Varying a nanobody against aspartate 1-decarboxylase

The target, aspartate 1-decarboxylase: MKLHIFKSKIHRATVTNADLYYEGSITIDMDLVDLAGMMPNEKVQVVNNNNGARFETYIIRGKRGSGTIQLNGAAARLASIGDEIIIITYAEMEPEEAKDYKPTVVLVDKKNRPKKIFQLGEETTPEEAPSLEQRN

The starting nanobody: EVQLLESGGGEVQPGGSLRLSCAASGFSFSNAPLHWYRQAPGKQREWVSTILPGGRTLYAESVKGRFTISRDNAKNTLYLQMSSLRAEDTAVYYCARFRIRYNPSLVWGQGTLVTVKP

Backbone model:
Amino acid sequence: MKLHIFKSKIHRATVTNADLYYEGSITIDMDLVDLAGMMPNEKVQVVNNNNGARFETYIIRGKRGSGTIQLNGAAARLASIGDEIIIITYAEMEPEEAKDYKPTVVLVDKKNRPKKIFQLGEETTPEEAPSLEQRN
Amino acid sequence: EVQLLESGGGEVQPGGSLRLSCAASGFSFSNAPLHWYRQAPGKQREWVSTILPGGRTLYAESVKGRFTISRDNAKNTLYLQMSSLRAEDTAVYYCARFRIRYNPSLVWGQGTLVTVKP
């Protein structure tokens, strides 16, 4: 039995363009794709923090070092330039593999430059998670 | 299959320099992003630096301007040149790569200890 496990994400990226006249896809700077362990044509889930939209599309190659994150086709109707999005991939794993699996996060700045690259689970345990009181 | 072996750690005085090396095998070295991470005693592992296949380099804010990542594709070796070392740089340093297979994840070496004496 295989599970769908969170594999990696590009976190809090900024939409740089939207093009209704291309086939449905997301164009991503290939440096970010490589850092996140993603591939061209890989299916991604996109979550838009500005409007709450959630949808799936696939990656096409963007120019390396450009910071490009462009929504194409129908996906372009689900975001505006400047919106903050999360680009998420999943992998199929047996429960034994998934047990100790730690997903990779690529955190970017507002120009989509990588700021921090880390694995989730190494930063949070029940003893290390901040309380809601601390966050306020 | 993938093997990463760090070396070059040791003791150094504040303001000093060290060069770490990572011998790599079992993957296409020149086509993979390669990373340095570190873990200080009692702390979580943190990202330090990355070199991308095209040669672009990336650094954590805490080391920018003091550390330089590089690689020698002919020797399958990743380097981290550390300068202006501070006490807070004391950690076990790991090289890492993202394994691209049906179970993709970051893969680490065994680490090399760097101690900056007060």

The site includes a helix bearing the target's Asp31, Asp34 and Leu35, the loop that follows it, and a largely extended stretch from Pro114 to Gln119. Of the nanobody's three binding loops, CDR1 and CDR2 meet the helix, while CDR3 reaches target Lys7, Gly37, Met39 and Tyr101. The binder's framework residues Tyr37 and Trp47 lie against target Ile117. Residues are numbered sequentially along each chain, with no antibody numbering scheme.

All structures and binding effects described here are computed, with none measured. Each variant is compared with the baseline, the best design up to that point.

The first variant makes the change L58F in CDR2, where the binder's leucine rests against target Leu35 and Pro114. It is predicted to stabilize the complex and becomes the baseline. Phe58 keeps both partners and also reaches target Asp31. The pose shifts, bringing binder Leu52 against target Asp34 and binder Arg56 against target Asp31 and Arg64, although binder Pro33 loosens from the helix. The broad ring probably covers this patch more fully than leucine does.

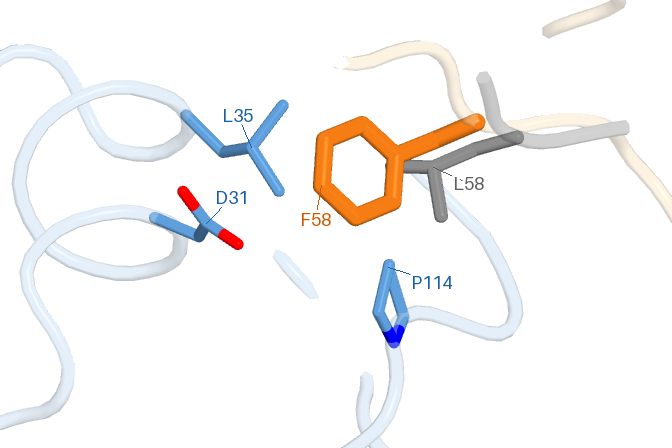
L58F beside target Asp31, Leu35 and Pro114, with the old side chain in gray, the new one in orange and target residues in blue. Dashes in these pictures mark polar contacts in a single prediction; the discussion ignores those that don't recur across predictions.

Also in CDR2, L52R replaces a leucine that touches target Asp31, Asp34 and Leu35. The result is a large predicted loss, and Leu52 stays. The calculation gives no reliable placement for this variant, so there are no new contacts to interpret. Arginine might seem a natural partner for two aspartates, but opposite charges nearby do not ensure that a long side chain will fit.

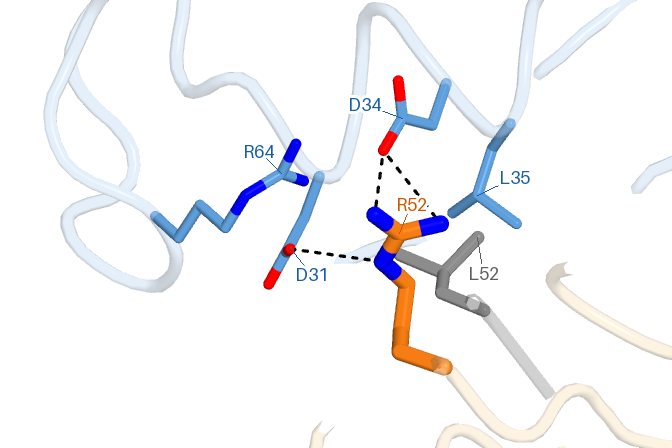
L52R shown with target Asp31, Asp34, Leu35 and Arg64.

L52F puts an aromatic ring in place of the same leucine on the target helix. The calculation strongly disfavors it, leaving the baseline as it was. Phe52 touches the same target residues, but the nanobody shifts. Binder Tyr37 loses its hydrogen bond to the backbone of target Ile117, while binder Trp47 and Gln44 form new ones. The ring may be too bulky to sit here without displacing the rest of the interface.

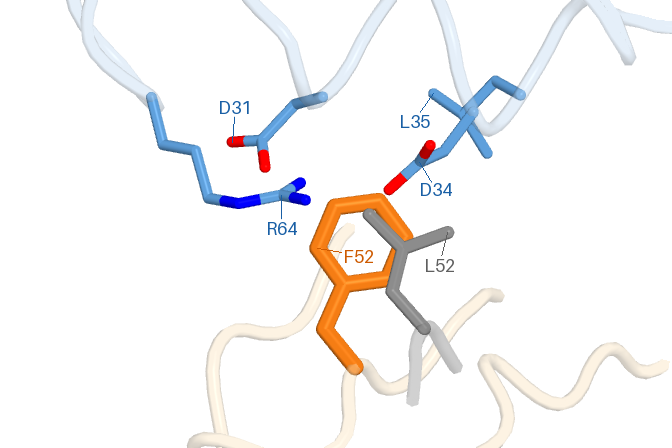
L52F shown with target Asp31, Asp34, Leu35 and Arg64.

In CDR3, P104Q changes a proline that lies against target Lys7, Ala91 and Tyr101. This brings a predicted gain and is carried forward. Gln104 itself only grazes the target, but its binder neighbor Asn103 now meets target Ala91 and makes a backbone hydrogen bond to target Tyr101. Some contacts elsewhere disappear, including the hydrogen bond from binder Tyr37. Proline restricts the backbone, so the benefit may come from letting the loop settle differently in this particular design.

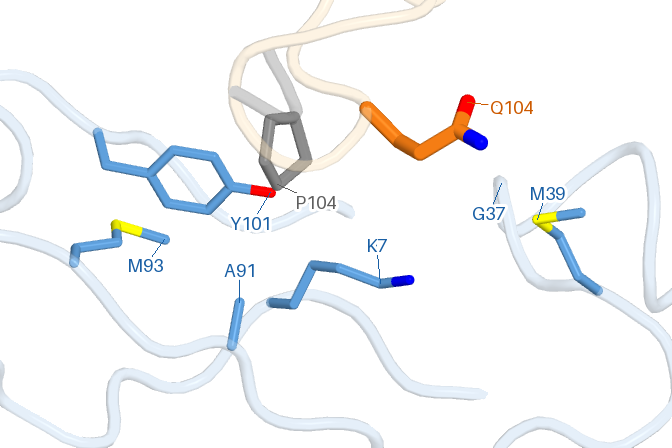
P104Q among target Lys7, Gly37, Met39, Ala91, Met93 and Tyr101.

S28T adds a methyl group to a CDR1 serine that has no consistent contact with the target. Predicted stability is essentially unchanged, and the change is not kept. Thr28 finds no lasting partner either, which probably explains the indifference.

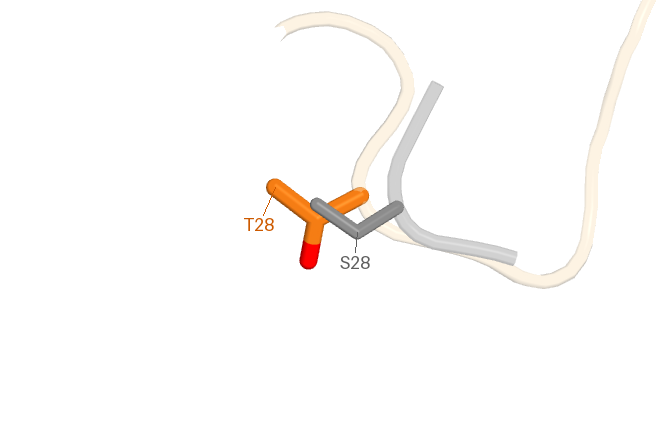
S28T, with no target residue near enough to draw.

The next variant combines P33I in CDR1 with F98M in CDR3. The proline only brushes target Asp34, while the phenylalanine covers target Leu35, Ala36, Gly37 and Thr104. The pair is favored by the calculation and joins the baseline. Ile33 sits firmly against target Asp34, and Met98 retains just Leu35 of the ring's partners. As the pose shifts, binder Tyr37 regains its hydrogen bond to target Ile117 and binder Trp47 and Leu52 recover packing, while CDR3 gives up some other contacts. Better seating on the helix is a plausible reason, but neither change can be credited alone.

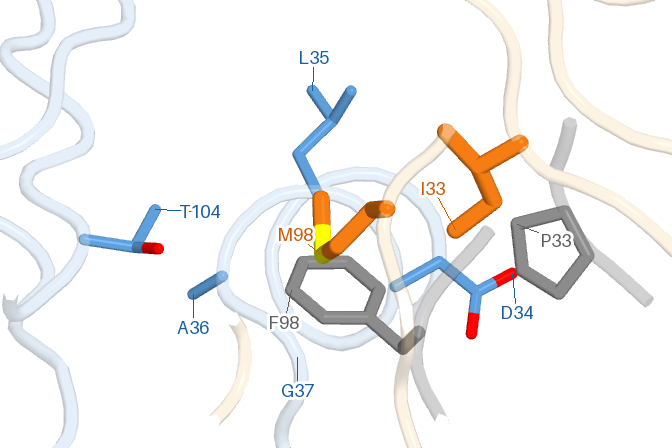
P33I and F98M with target Asp34, Leu35, Ala36, Gly37 and Thr104.

S105Q lengthens a CDR3 serine that lightly touches target Tyr101, Lys102 and Gln119. The calculation shows no clear preference, so serine remains. Gln105 lies against target Tyr101 and Lys102 and forms a hydrogen bond to the latter's backbone. These additions may only repay the cost of ordering a flexible polar side chain and removing its water.

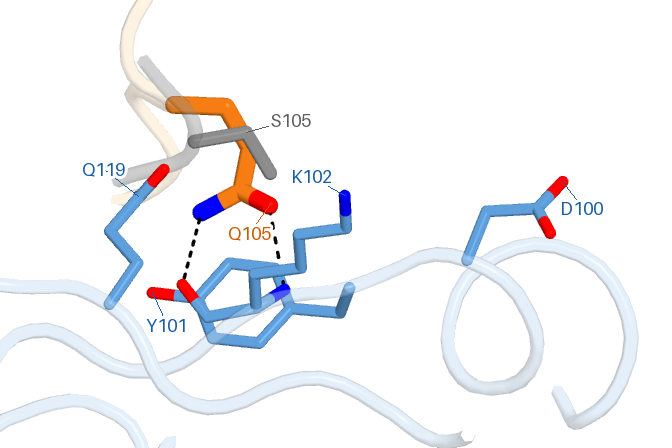
S105Q near target Asp100, Tyr101, Lys102 and Gln119.

F58L returns leucine to the binder position where phenylalanine spans target Asp31, Leu35 and Pro114. It is predicted to destabilize the complex and is set aside. Leu58 holds only target Leu35, and binder Leu52 and Trp47 lose contacts too. This agrees with the first variant and suggests that the ring helps seat its neighbors.

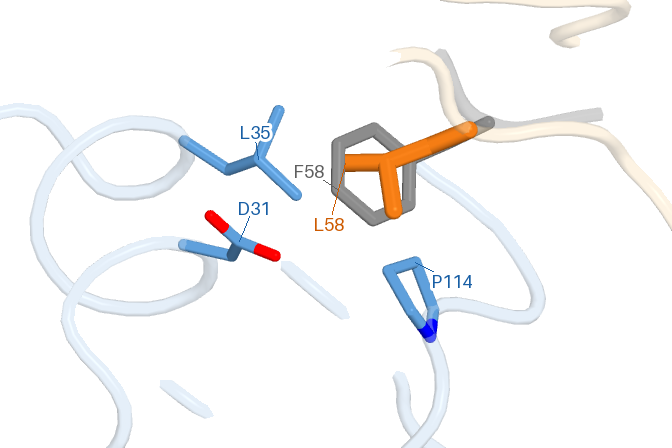
F58L beside target Asp31, Leu35 and Pro114.

L52N places a polar side chain of similar size where the binder's leucine meets target Asp31, Asp34 and Leu35. A predicted loss follows, and the baseline keeps leucine. The pose shifts, leaving Asn52 in only faint contact with target Asp31. Taken with arginine and phenylalanine, this suggests that the position needs both moderate size and a nonpolar surface.

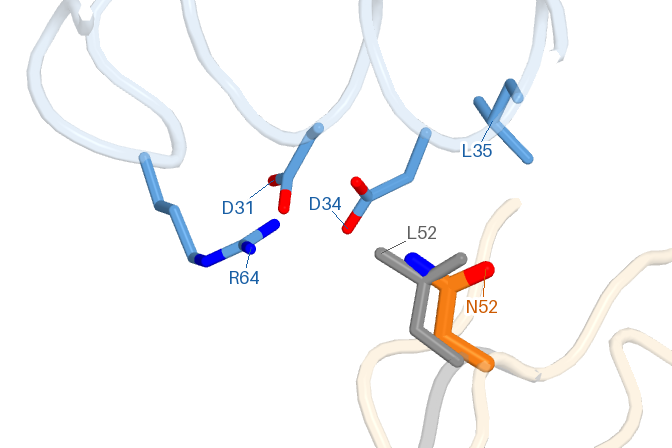
L52N shown with target Asp31, Asp34, Leu35 and Arg64.

S105A removes the hydroxyl from the binder serine that skims target Tyr101, Lys102 and Gln119. The change is predicted to be neutral and is not adopted. Ala105 keeps a slight contact with target Gln119, and binder Gln44 picks up target Glu128. The hydroxyl appears to contribute little.

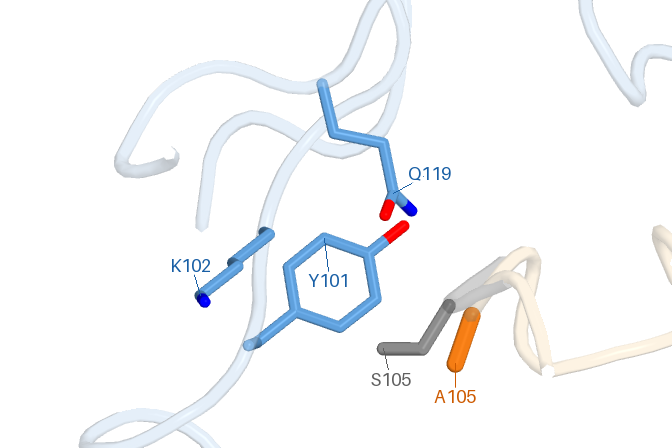
S105A near target Tyr101, Lys102 and Gln119.

R56L and N103I are made together. Arg56, in CDR2, forms a salt bridge with target Asp31 and lies against both that residue and target Arg64. Asn103, in CDR3, rests on target Tyr101. This variant is predicted to destabilize the complex greatly and is dropped. Leu56 still touches target Asp31 but cannot pair with its charge, while Ile103 contacts target Glu97 and Tyr101. The missing salt bridge is a likely cause, although the effects of the two changes cannot be separated.

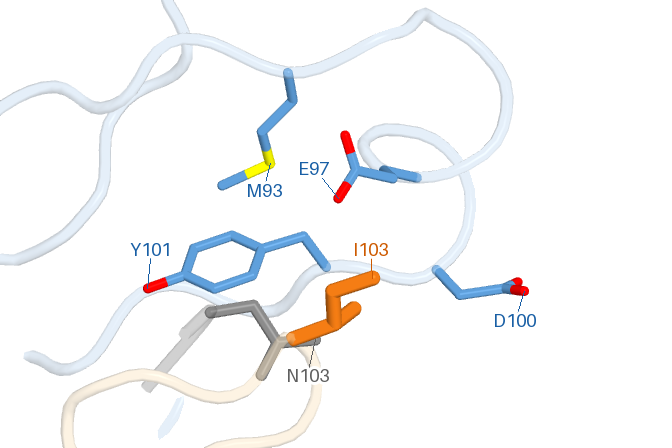
N103I near target Met93, Glu97, Asp100 and Tyr101.

Within CDR2, T50F and R56N replace a threonine that touches target Leu35 and the arginine paired with target Asp31. The combination is strongly disfavored by the calculation, and neither change is kept. The nanobody adopts a different pose, with Phe50 on target Ile117 and Asn56 just reaching target Arg113. Crowding by the ring, loss of the charge pair, or both could have dislodged CDR2 from the helix.

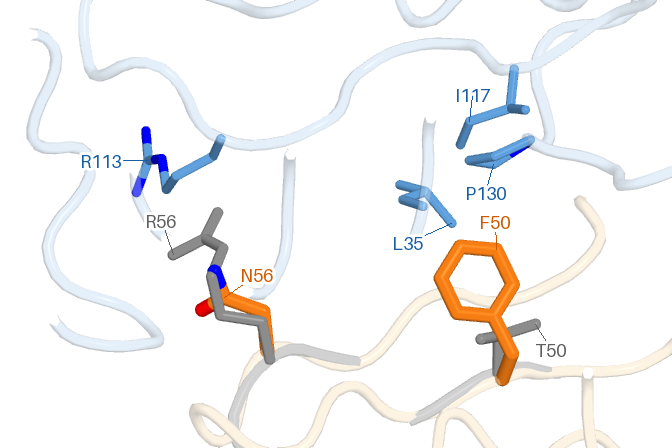
T50F and R56N, with the old binder laid onto the new pose, near target Leu35, Arg113, Ile117 and Pro130.

F58M substitutes a flexible nonpolar chain for the binder ring that contacts target Asp31, Leu35 and Pro114. The calculation disfavors it, so Phe58 stays. Met58 reaches the same residues, yet the pose shifts and binder Thr50, Leu52 and Arg56 each lose some packing on the helix, with Arg56 gaining target Gly65. As with leucine, a nonpolar chain seems unable to supply the support of a flat, rigid ring.

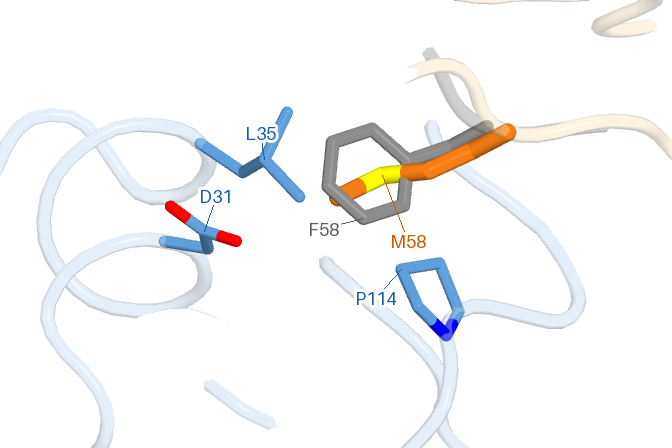
F58M beside target Asp31, Leu35 and Pro114.

S105G removes the binder side chain that lies loosely by target Tyr101, Lys102 and Gln119. There is no appreciable predicted gain or loss, and the baseline stands. Gly105 grazes target Gln119, and binder Gln44 loses its packing against target Glu123. With glutamine, alanine and glycine all comparable to serine, this side chain probably carries little of the interface.

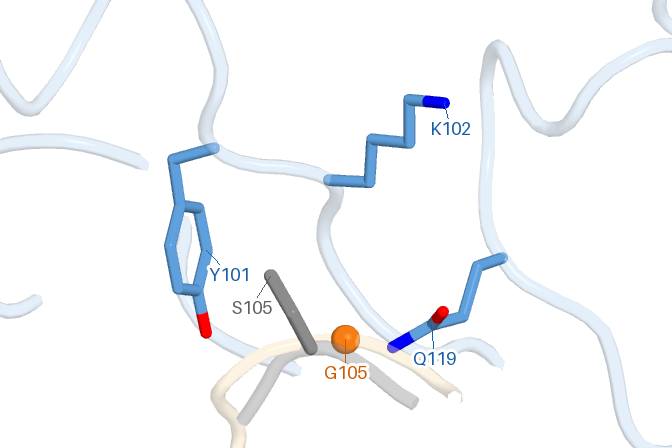
S105G near target Tyr101, Lys102 and Gln119.

Q104P restores proline in CDR3, where the glutamine now makes only a glancing contact with target Tyr101. The change is predicted to stabilize the complex and enters the baseline. Pro104 nestles against target Lys7, Ala36, Gly37 and Thr104, with a backbone hydrogen bond to that threonine. Binder Arg101 gains a salt bridge to target Asp34, binder Tyr102 a backbone hydrogen bond to target Lys7, and binder Met98 a contact with target Gly37. Binder Gln44 and Leu52 lose some packing.

Removing this proline was favored earlier, but P33I and F98M have arrived since. The binder's former Phe98 covered target Ala36, Gly37 and Thr104, so its replacement may have opened the space that proline now occupies.

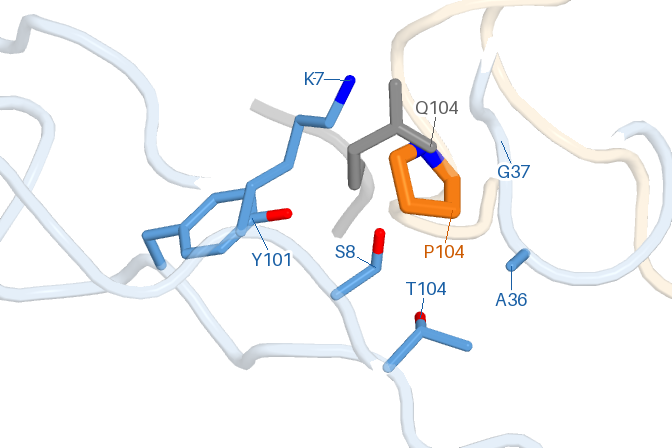
Q104P among target Lys7, Ser8, Ala36, Gly37, Tyr101 and Thr104.

M98N puts a shorter, polar residue in place of the CDR3 methionine lying on target Leu35 and Gly37. The complex is predicted to be about as stable as before, and methionine is retained. Asn98 only brushes target Asp34, but binder Asn103 gains a hydrogen bond to target Tyr101, and binder Ser105 settles against the same residue. These contacts may offset the lost packing.

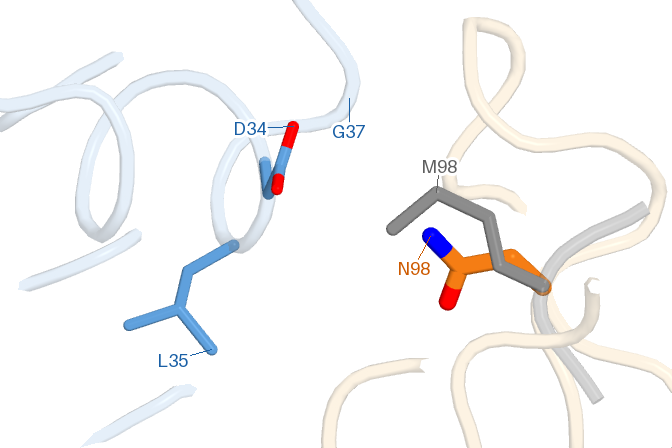
M98N beside target Asp34, Leu35 and Gly37.

The best design overall: EVQLLESGGGEVQPGGSLRLSCAASGFSFSNAILHWYRQAPGKQREWVSTILPGGRTFYAESVKGRFTISRDNAKNTLYLQMSSLRAEDTAVYYCARMRIRYNPSLVWGQGTLVTVKP

It differs from the start by P33I, L58F and F98M, with position 104 back at proline. The predicted gain over the starting nanobody is large, and the interface is modelled with confidence.

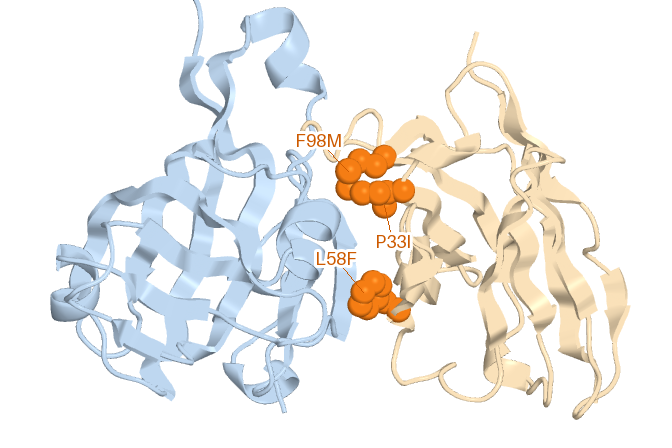
The whole final complex, with the target in pale blue, the binder in pale orange and the side chains that differ from the start as orange spheres.

Against this target, the predictions favor a CDR2 that fits closely on the helix bearing Asp31, Asp34 and Leu35. In the binder, that means an aromatic ring at 58, a medium-sized nonpolar leucine at 52 and probably an arginine at 56 to pair with target Asp31. Binder Arg56 and Thr50 are worth keeping, though the evidence for both comes from paired changes. On the other side of the site, framework Tyr37 and Trp47 hold the target strand around Ile117.

The calculation also favors binder Ile33 and Met98 as a pair, with asparagine tolerated at 98. In that setting it prefers proline at 104, accompanied by a salt bridge from binder Arg101 to target Asp34 and a backbone hydrogen bond from binder Tyr102 to target Lys7. Binder positions 28 and 105 are indifferent to the changes tried. The predictions argue against bulky, charged or polar replacements at 52, against trading the ring at 58 for a flexible chain, and against combinations that remove Arg56.